# Mutating a nanobody against a DUF2794 domain-containing protein

The target, a DUF2794 domain-containing protein from Futiania mangrovii: MEESTPIPFLARAAAAAPAAARQAPPPITSFDRRELAQILRIYGQMVAAGEWRDYAIDCLSDRAVFSVFRRTSETPLYRIVKEPRFARRQGAFAVMTGTGHMLKRGRELAGVLKVLERKALKVLDGAD

The starting nanobody, numbered sequentially along its chain: EVQLVESGGGLVQAGGSLRLSCVASGITFGLLRMAWYRQPPGNERDWVATIAVTVIKYADSVKGRFTVSRDNAKNTLYLQMNSLEPEDTATYYCWDNLDKIWGQGTLVTVSS

Every structure and outcome here is a computer prediction, and none comes from a laboratory measurement.

## Step 1: Phe29Asp

Q: The starting nanobody has no reliable pose on the target, so its CDR1 residue Phe29 has no known partner. What happens if it becomes aspartate?

A: The variant is predicted to bind more weakly. It has no dependable pose either, so contacts cannot explain the loss.

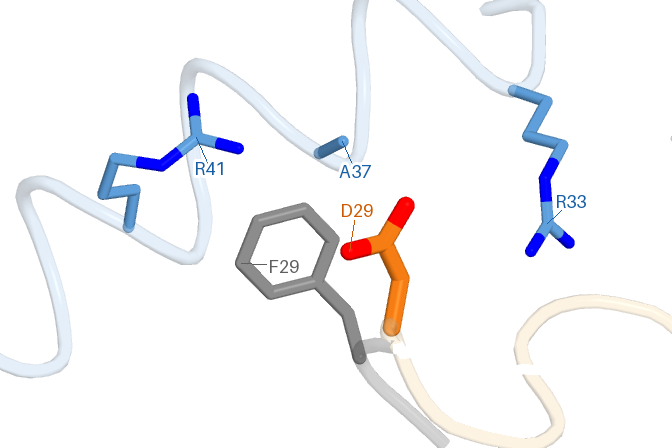
Phe29Asp near target Arg33, Ala37 and Arg41, with the old side chain gray, the new one orange and the target's residues blue. Here and below, any dashes link polar atoms that lie close in one sampled model; a bond that most other predictions lack is treated as absent in the text.

## Step 2: Tyr58Ile

Q: The binder's Tyr58, in CDR2, also has no established contacts. How does isoleucine fare there?

A: It comes out behind in the prediction. The placement is still uncertain and offers no explanation.

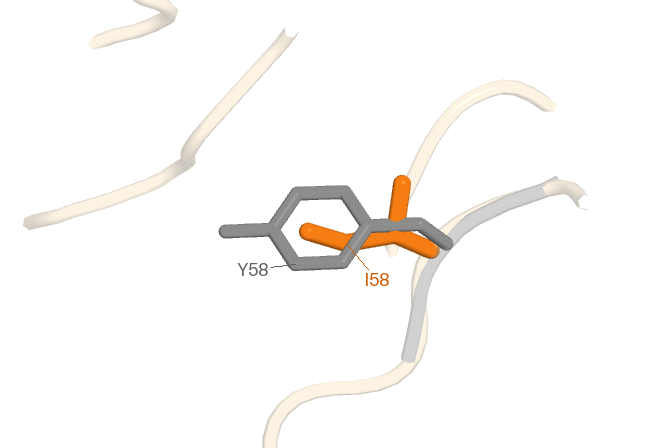
Tyr58Ile with the designs superimposed and no target residue near enough to draw.

## Step 3: Leu32Asn and Ala52Val

Q: Neither Leu32 in CDR1 nor Ala52 in CDR2 has a known partner. What if the first becomes polar asparagine and the second bulkier valine?

A: Predicted binding is about level, and the pose remains unresolved. The starting sequence is still the working design.

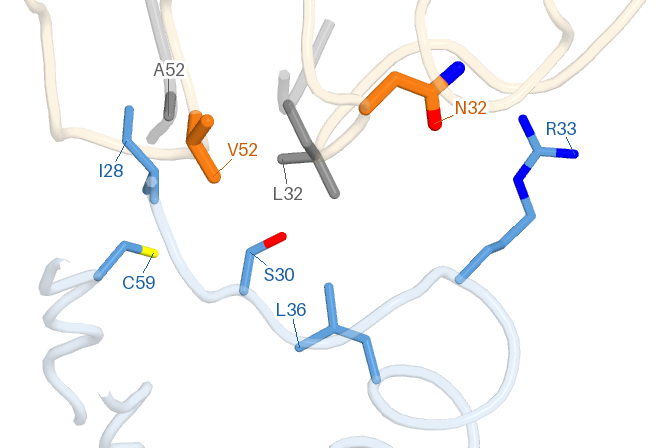
Leu32Asn and Ala52Val with target Ile28, Ser30, Arg33, Leu36 and Cys59.

## Step 4: Leu32Ile and Arg33Tyr

Q: The binder's Leu32 and Arg33 are CDR1 neighbors, both without defined contacts. What do isoleucine and tyrosine do in their places?

A: The pair is predicted to bind far more tightly and becomes the working design. A credible pose appears, with Ile32 grazing target Leu36. Tyr33 rests against target Ser30 and Cys59 and hydrogen bonds to the backbone of target Phe31. A ring with a polar tip plausibly suits this meeting of loop and strand, though the mutations share the credit.

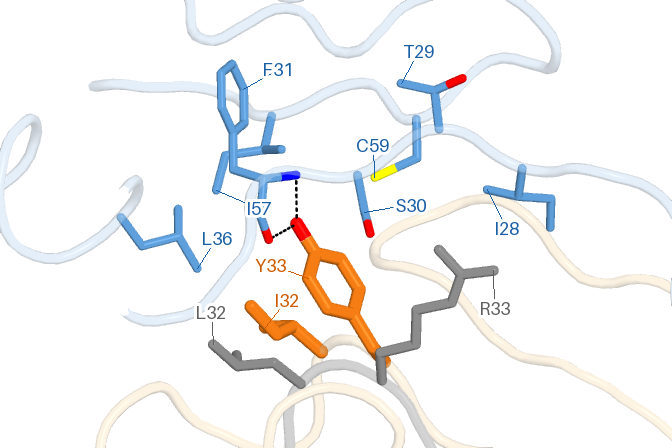
Leu32Ile and Arg33Tyr with target Ser30, Phe31, Leu36 and Cys59.

## Step 5: Val55Thr

Q: Val55 in CDR2 only brushes target Ile28 and Cys59. What comes of swapping one of its methyl groups for a hydroxyl?

A: Threonine comes out ahead in the prediction and is carried forward. It hydrogen bonds to the backbone of target Cys59, which valine's side chain cannot do. That bond probably outweighs the packing that the binder's Ala52 loses against target Ile28.

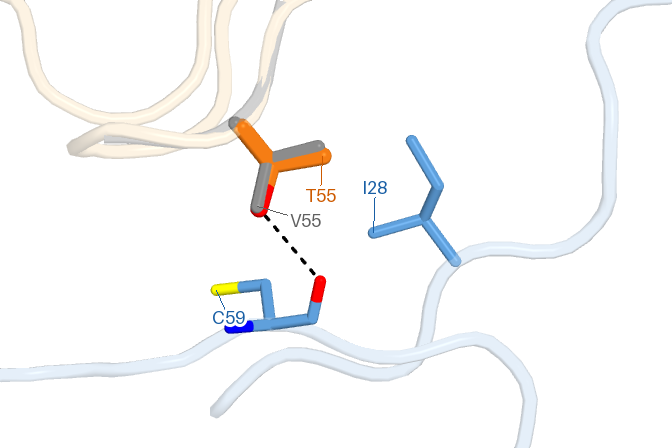
Val55Thr beside target Ile28 and Cys59, with the designs superimposed.

## Step 6: Tyr58Phe

Q: In the working design, the binder's Tyr58 makes no consistent contact with the target. Does removing its hydroxyl matter?

A: The prediction is essentially unchanged, and tyrosine stays. The pose shifts, Phe58 skims target Gln23, and the backbone of the binder's Arg45 hydrogen bonds to target Arg22, all without a net gain.

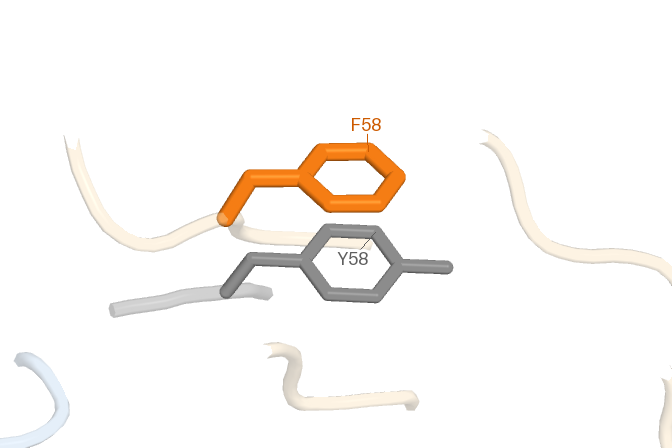
Tyr58Phe, with no target residue close enough to be shown.

## Step 7: Tyr33Met

Q: The binder's Tyr33 lies against target Ser30 and Cys59. How does flexible methionine compare?

A: Methionine is predicted to bind more weakly. In a shifted pose, it and the binder's Thr50 lean on target Ile28, while the binder's Phe29 leaves target Arg33 and Leu40. A nonpolar chain seems not to hold CDR1 as tyrosine does.

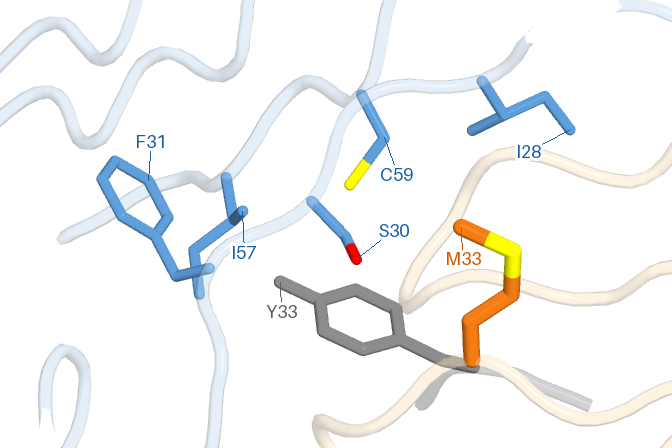
Tyr33Met among target Ile28, Ser30, Phe31, Ile57 and Cys59.

## Step 8: Phe29Asp

Q: The binder's Phe29 now sits against target Arg33, Ala37 and Leu40, along a helix. What does aspartate do in this setting?

A: It falls far behind in the prediction, and no trustworthy pose remains. Despite the arginine nearby, a short charged group is probably a poor substitute for a ring covering alanine and leucine.

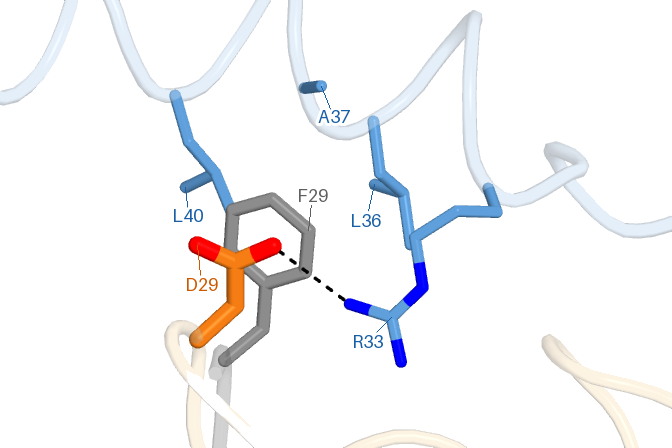
Phe29Asp beside target Arg33, Leu36, Ala37 and Leu40.

## Step 9: Phe29Arg

Q: What about a positive charge in place of Phe29, which covers target Arg33, Ala37 and Leu40?

A: This variant is predicted to bind much more weakly. Arg29 just reaches target Tyr55 in a rearranged pose. The binder's Ile32 gains packing on target Leu36 and its Thr54 hydrogen bonds to the backbone of target Ile57, but its Leu98 loses target Asp32. Since both charges fare badly, position 29 likely prefers a hydrophobic side chain.

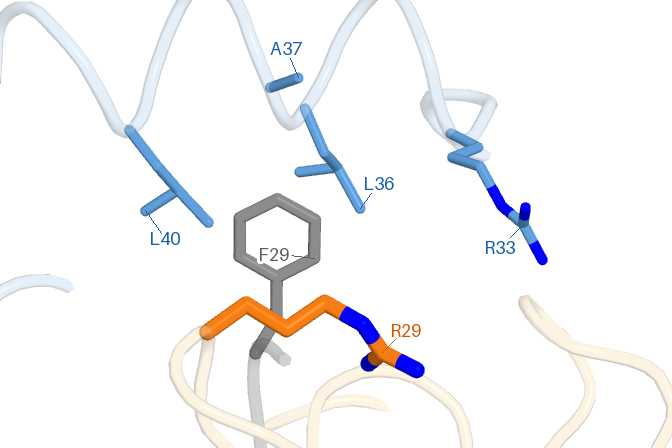
Phe29Arg with target Arg33, Leu36, Ala37 and Leu40.

## Step 10: Thr50Met and Leu98Tyr

Q: Thr50 in CDR2 lightly touches target Pro25 and Ile28, and Leu98 in CDR3 rests on target Asp32 and Arg33. What if both grow larger?

A: Together they come out far behind in the prediction. Met50 packs against target Pro26 and Ile28, but Tyr98 keeps only target Arg33, which the binder's Phe29 loses as the pose moves. The added bulk may displace the loops, although neither mutation can be blamed alone.

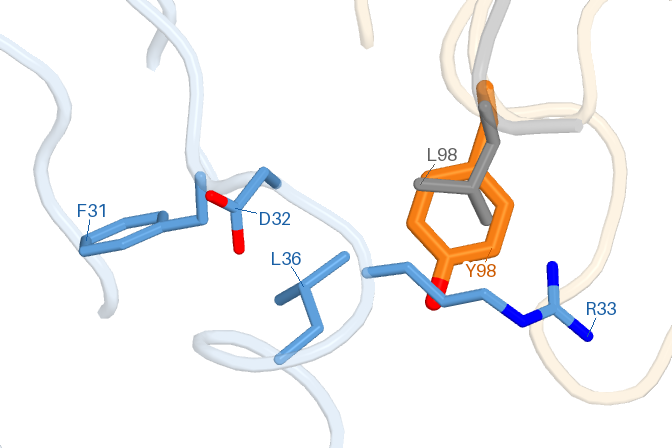
Leu98Tyr with target Phe31, Asp32, Arg33 and Leu36.

## Step 11: Tyr33Ser

Q: The binder's Tyr33 contacts target Ser30 and Cys59. What happens with serine, which has a hydroxyl but no ring?

A: Predicted binding is far weaker, and the pose becomes uncertain. Serine is presumably too short to fill the space or put its hydroxyl where tyrosine does.

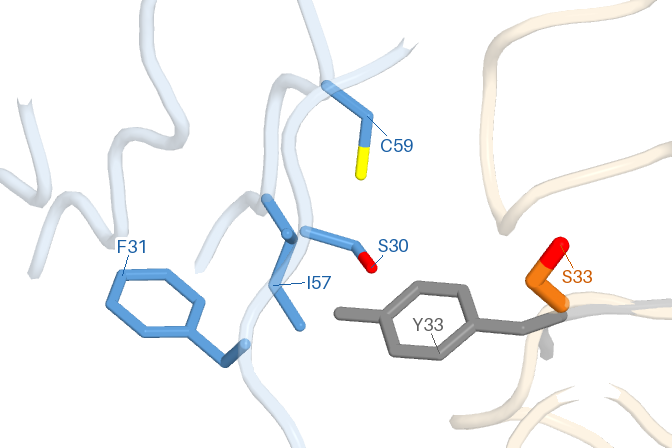
Tyr33Ser near target Ser30, Phe31, Ile57 and Cys59, with the designs superimposed.

## Step 12: Thr50Asp and Asp99Gly

Q: The binder's Thr50 grazes target Pro25 and Ile28, while Asp99 in CDR3 forms a salt bridge with target Arg33. What follows from changing them to aspartate and glycine?

A: The pair is predicted to bind much more weakly and has no reliable pose. Putting a charge beside nonpolar residues could be costly, as could deleting a salt bridge, and this step cannot separate the two.

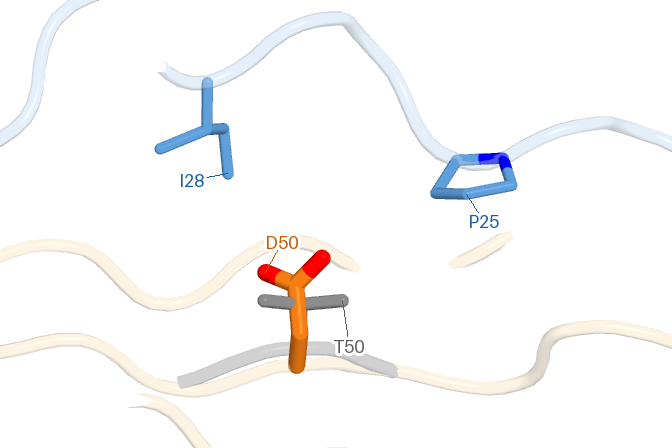
Thr50Asp near target Pro25 and Ile28, with the designs superimposed.

## Step 13: Tyr33Phe and Thr55Trp

Q: The binder's Tyr33 meets target Ser30 and Cys59, and its Thr55 hydrogen bonds to the Cys59 backbone. How do phenylalanine and tryptophan fare?

A: They land far behind in the prediction, with no settled placement. Both hydroxyls are gone and position 55 is much bulkier, so several causes are possible.

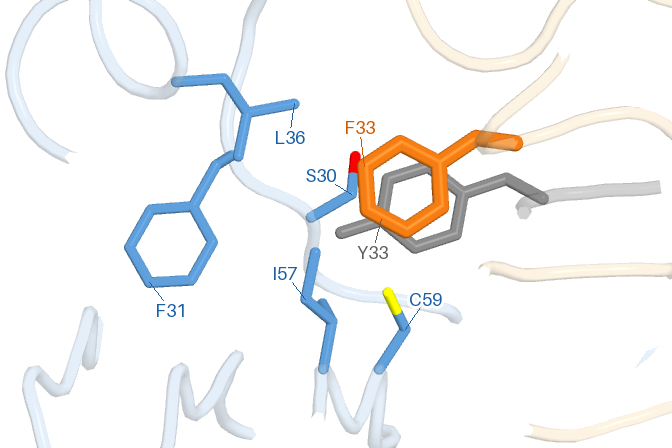
Tyr33Phe with target Ser30, Phe31, Leu36, Ile57 and Cys59.

## Step 14: Tyr33Phe

Q: What if only the binder's Tyr33, against target Ser30 and Cys59, becomes phenylalanine?

A: Even alone, it is predicted to bind far more weakly, so the previous step says little about tryptophan. Phe33 packs against target Ile28 and Ser30. New contacts, from the binder's Thr28 to target Arg33 and its Leu98 to target Leu36, do not compensate.

With methionine and serine also behind, the position appears to need both ring and hydroxyl. The bond to target Phe31 seen in step 4 could be why, although it is not a steady feature of later poses.

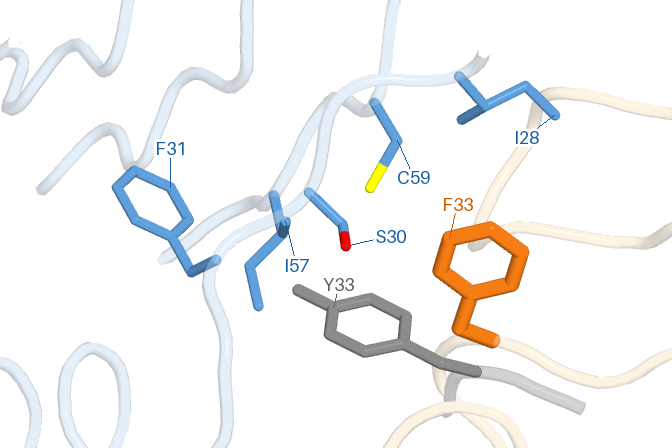
Tyr33Phe among target Ile28, Ser30, Phe31, Ile57 and Cys59.

## Step 15: Leu98Asp

Q: The binder's Leu98 lies against target Asp32 and Arg33, one acidic and one basic. What does aspartate make of these neighbors?

A: It is predicted to bind more tightly and joins the working design. Asp98 keeps both contacts and adds a salt bridge with target Arg33 and a hydrogen bond to its backbone. These polar interactions, unavailable to leucine's side chain, likely explain the gain.

The pose also shifts. The binder's Ile27 and Ile32 now meet target Arg33, and its Leu31 meets target Ile57. Its Phe29 lets go of target Arg33 and Leu40, and its Tyr33 leaves target Ser30.

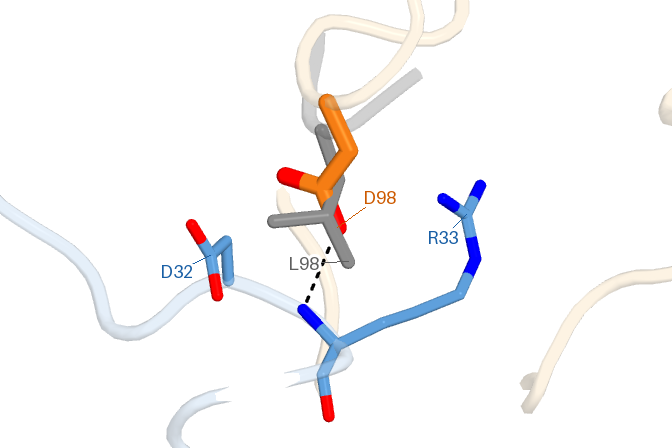
Leu98Asp beside target Asp32 and Arg33, with the designs superimposed.

## Step 16: Asn97Gln

Q: Asn97 in CDR3 has no lasting contact with the target. What does lengthening it by one carbon do?

A: The variant comes out behind in the prediction. Gln97 finds no steady partner either, but the pose moves: the binder's Phe29 settles on target Arg33, Leu36 and Ala37, and its Leu31 loses target Ile57. The effect may be indirect, through the shape of CDR3.

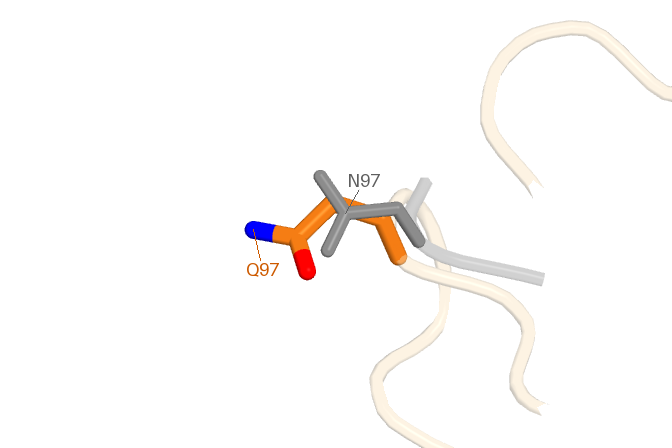
Asn97Gln, with no target residue within drawing range.

## Step 17: Asp98Arg

Q: The binder's Asp98 touches target Asp32 and holds target Arg33 by a salt bridge and a hydrogen bond to its backbone. What if the charge is reversed?

A: Predicted binding drops steeply, and the pose is no longer dependable. Arginine might have paired with target Asp32, but repulsion from target Arg33 seems to dominate, consistent with aspartate's advantage over leucine.

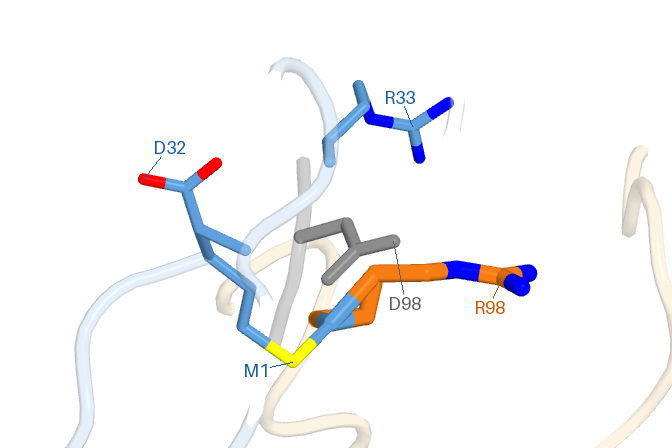
Asp98Arg with target Met1, Asp32 and Arg33.

## Step 18: Thr55Val

Q: The binder's Thr55 hydrogen bonds to the backbone of target Cys59. With Asp98 in place, how does the original valine compare?

A: Valine is predicted to bind more weakly. It packs against target Cys59 without the bond. In the altered pose, the binder's Phe29 and Gly30 engage the target helix, while its Leu31, Thr50 and Ala52 lose target Ile57, Ile28 and Cys59, respectively. As in step 5, the hydroxyl appears to matter.

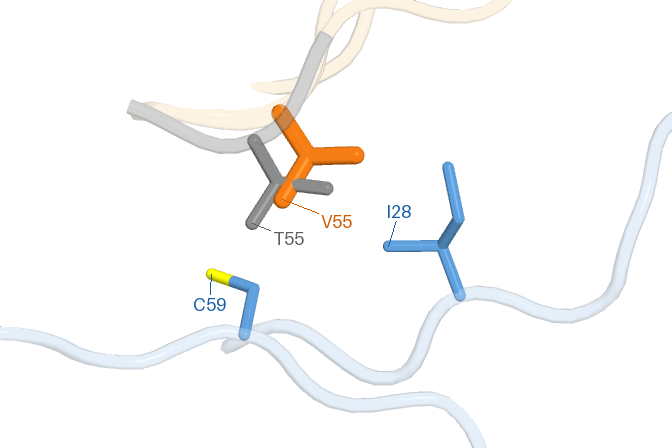
Thr55Val beside target Ile28 and Cys59.

## Step 19: Thr55Gly

Q: What if the binder's Thr55, bonded to the backbone of target Cys59, loses its side chain altogether?

A: Glycine comes out far behind in the prediction, barely reaching target Ile28. The binder's Phe29 and Gly30 again move onto the helix, while its Leu31, Tyr33 and Trp47 lose target Ile57, Ile28 and Gln23, respectively. Since glycine costs more than valine, threonine probably contributes shape as well as a hydrogen bond.

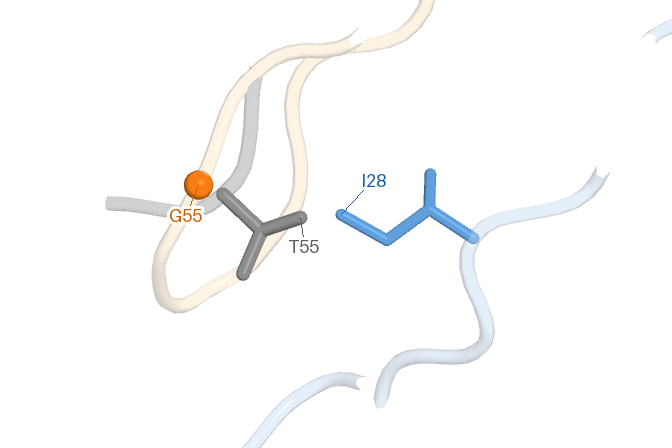
Thr55Gly near target Ile28, with the designs superimposed.

## What this target wants from a binder

The best design is the one from step 15, carrying Leu32Ile, Arg33Tyr, Val55Thr and Leu98Asp. It has a confidently modelled interface and is predicted to bind far more tightly than the start.

Its sequence: EVQLVESGGGLVQAGGSLRLSCVASGITFGLIYMAWYRQPPGNERDWVATIAVTTIKYADSVKGRFTVSRDNAKNTLYLQMNSLEPEDTATYYCWDNDDKIWGQGTLVTVSS

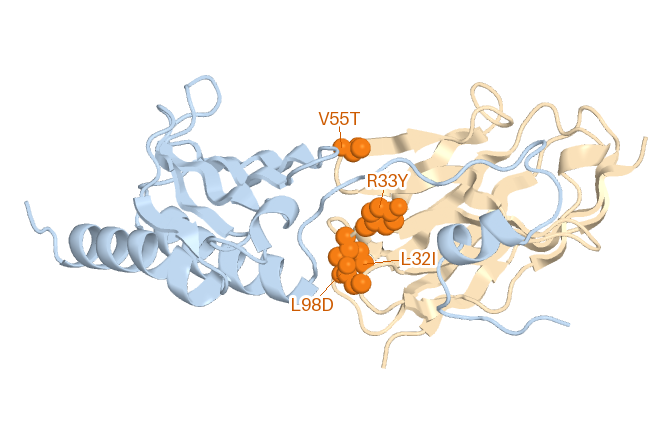
The final complex, with the target pale blue, the binder pale orange and the side chains that differ from the start as orange spheres.

The predictions favor an acidic CDR3 facing target Arg33. The binder's Asp96, Asp98 and Asp99 all form salt bridges with it, while its Ile27 and Ile32 pack against it. Of these, only Asp98 was tested alone.

At the target's strand, they favor a small hydroxyl-bearing side chain at binder position 55, where threonine bonds to the Cys59 backbone. The binder's nonpolar Leu31, Ala52 and Val53 cover target Ile57 and Cys59 between them. At binder position 33 they favor tyrosine over every alternative tried, and it ends up against target Ile28, as does the binder's Thr50.

The target loop from Arg22 to Pro26 is held mostly by the binder's framework, through Arg45, Asp46, Trp47 and Asp60, with help from Lys57 in CDR2. These positions were never varied, so their importance is untested.

The predictions disfavor a positive charge at binder position 98, loss of the hydroxyl at 33 or 55, loss of the ring at 33, and glutamine at 97. They also disfavor either charge at 29, though that was tested before Phe29 moved off the helix. Several variants gained contacts and still fell behind, so a new contact has to be weighed against what the rest of the interface gives up.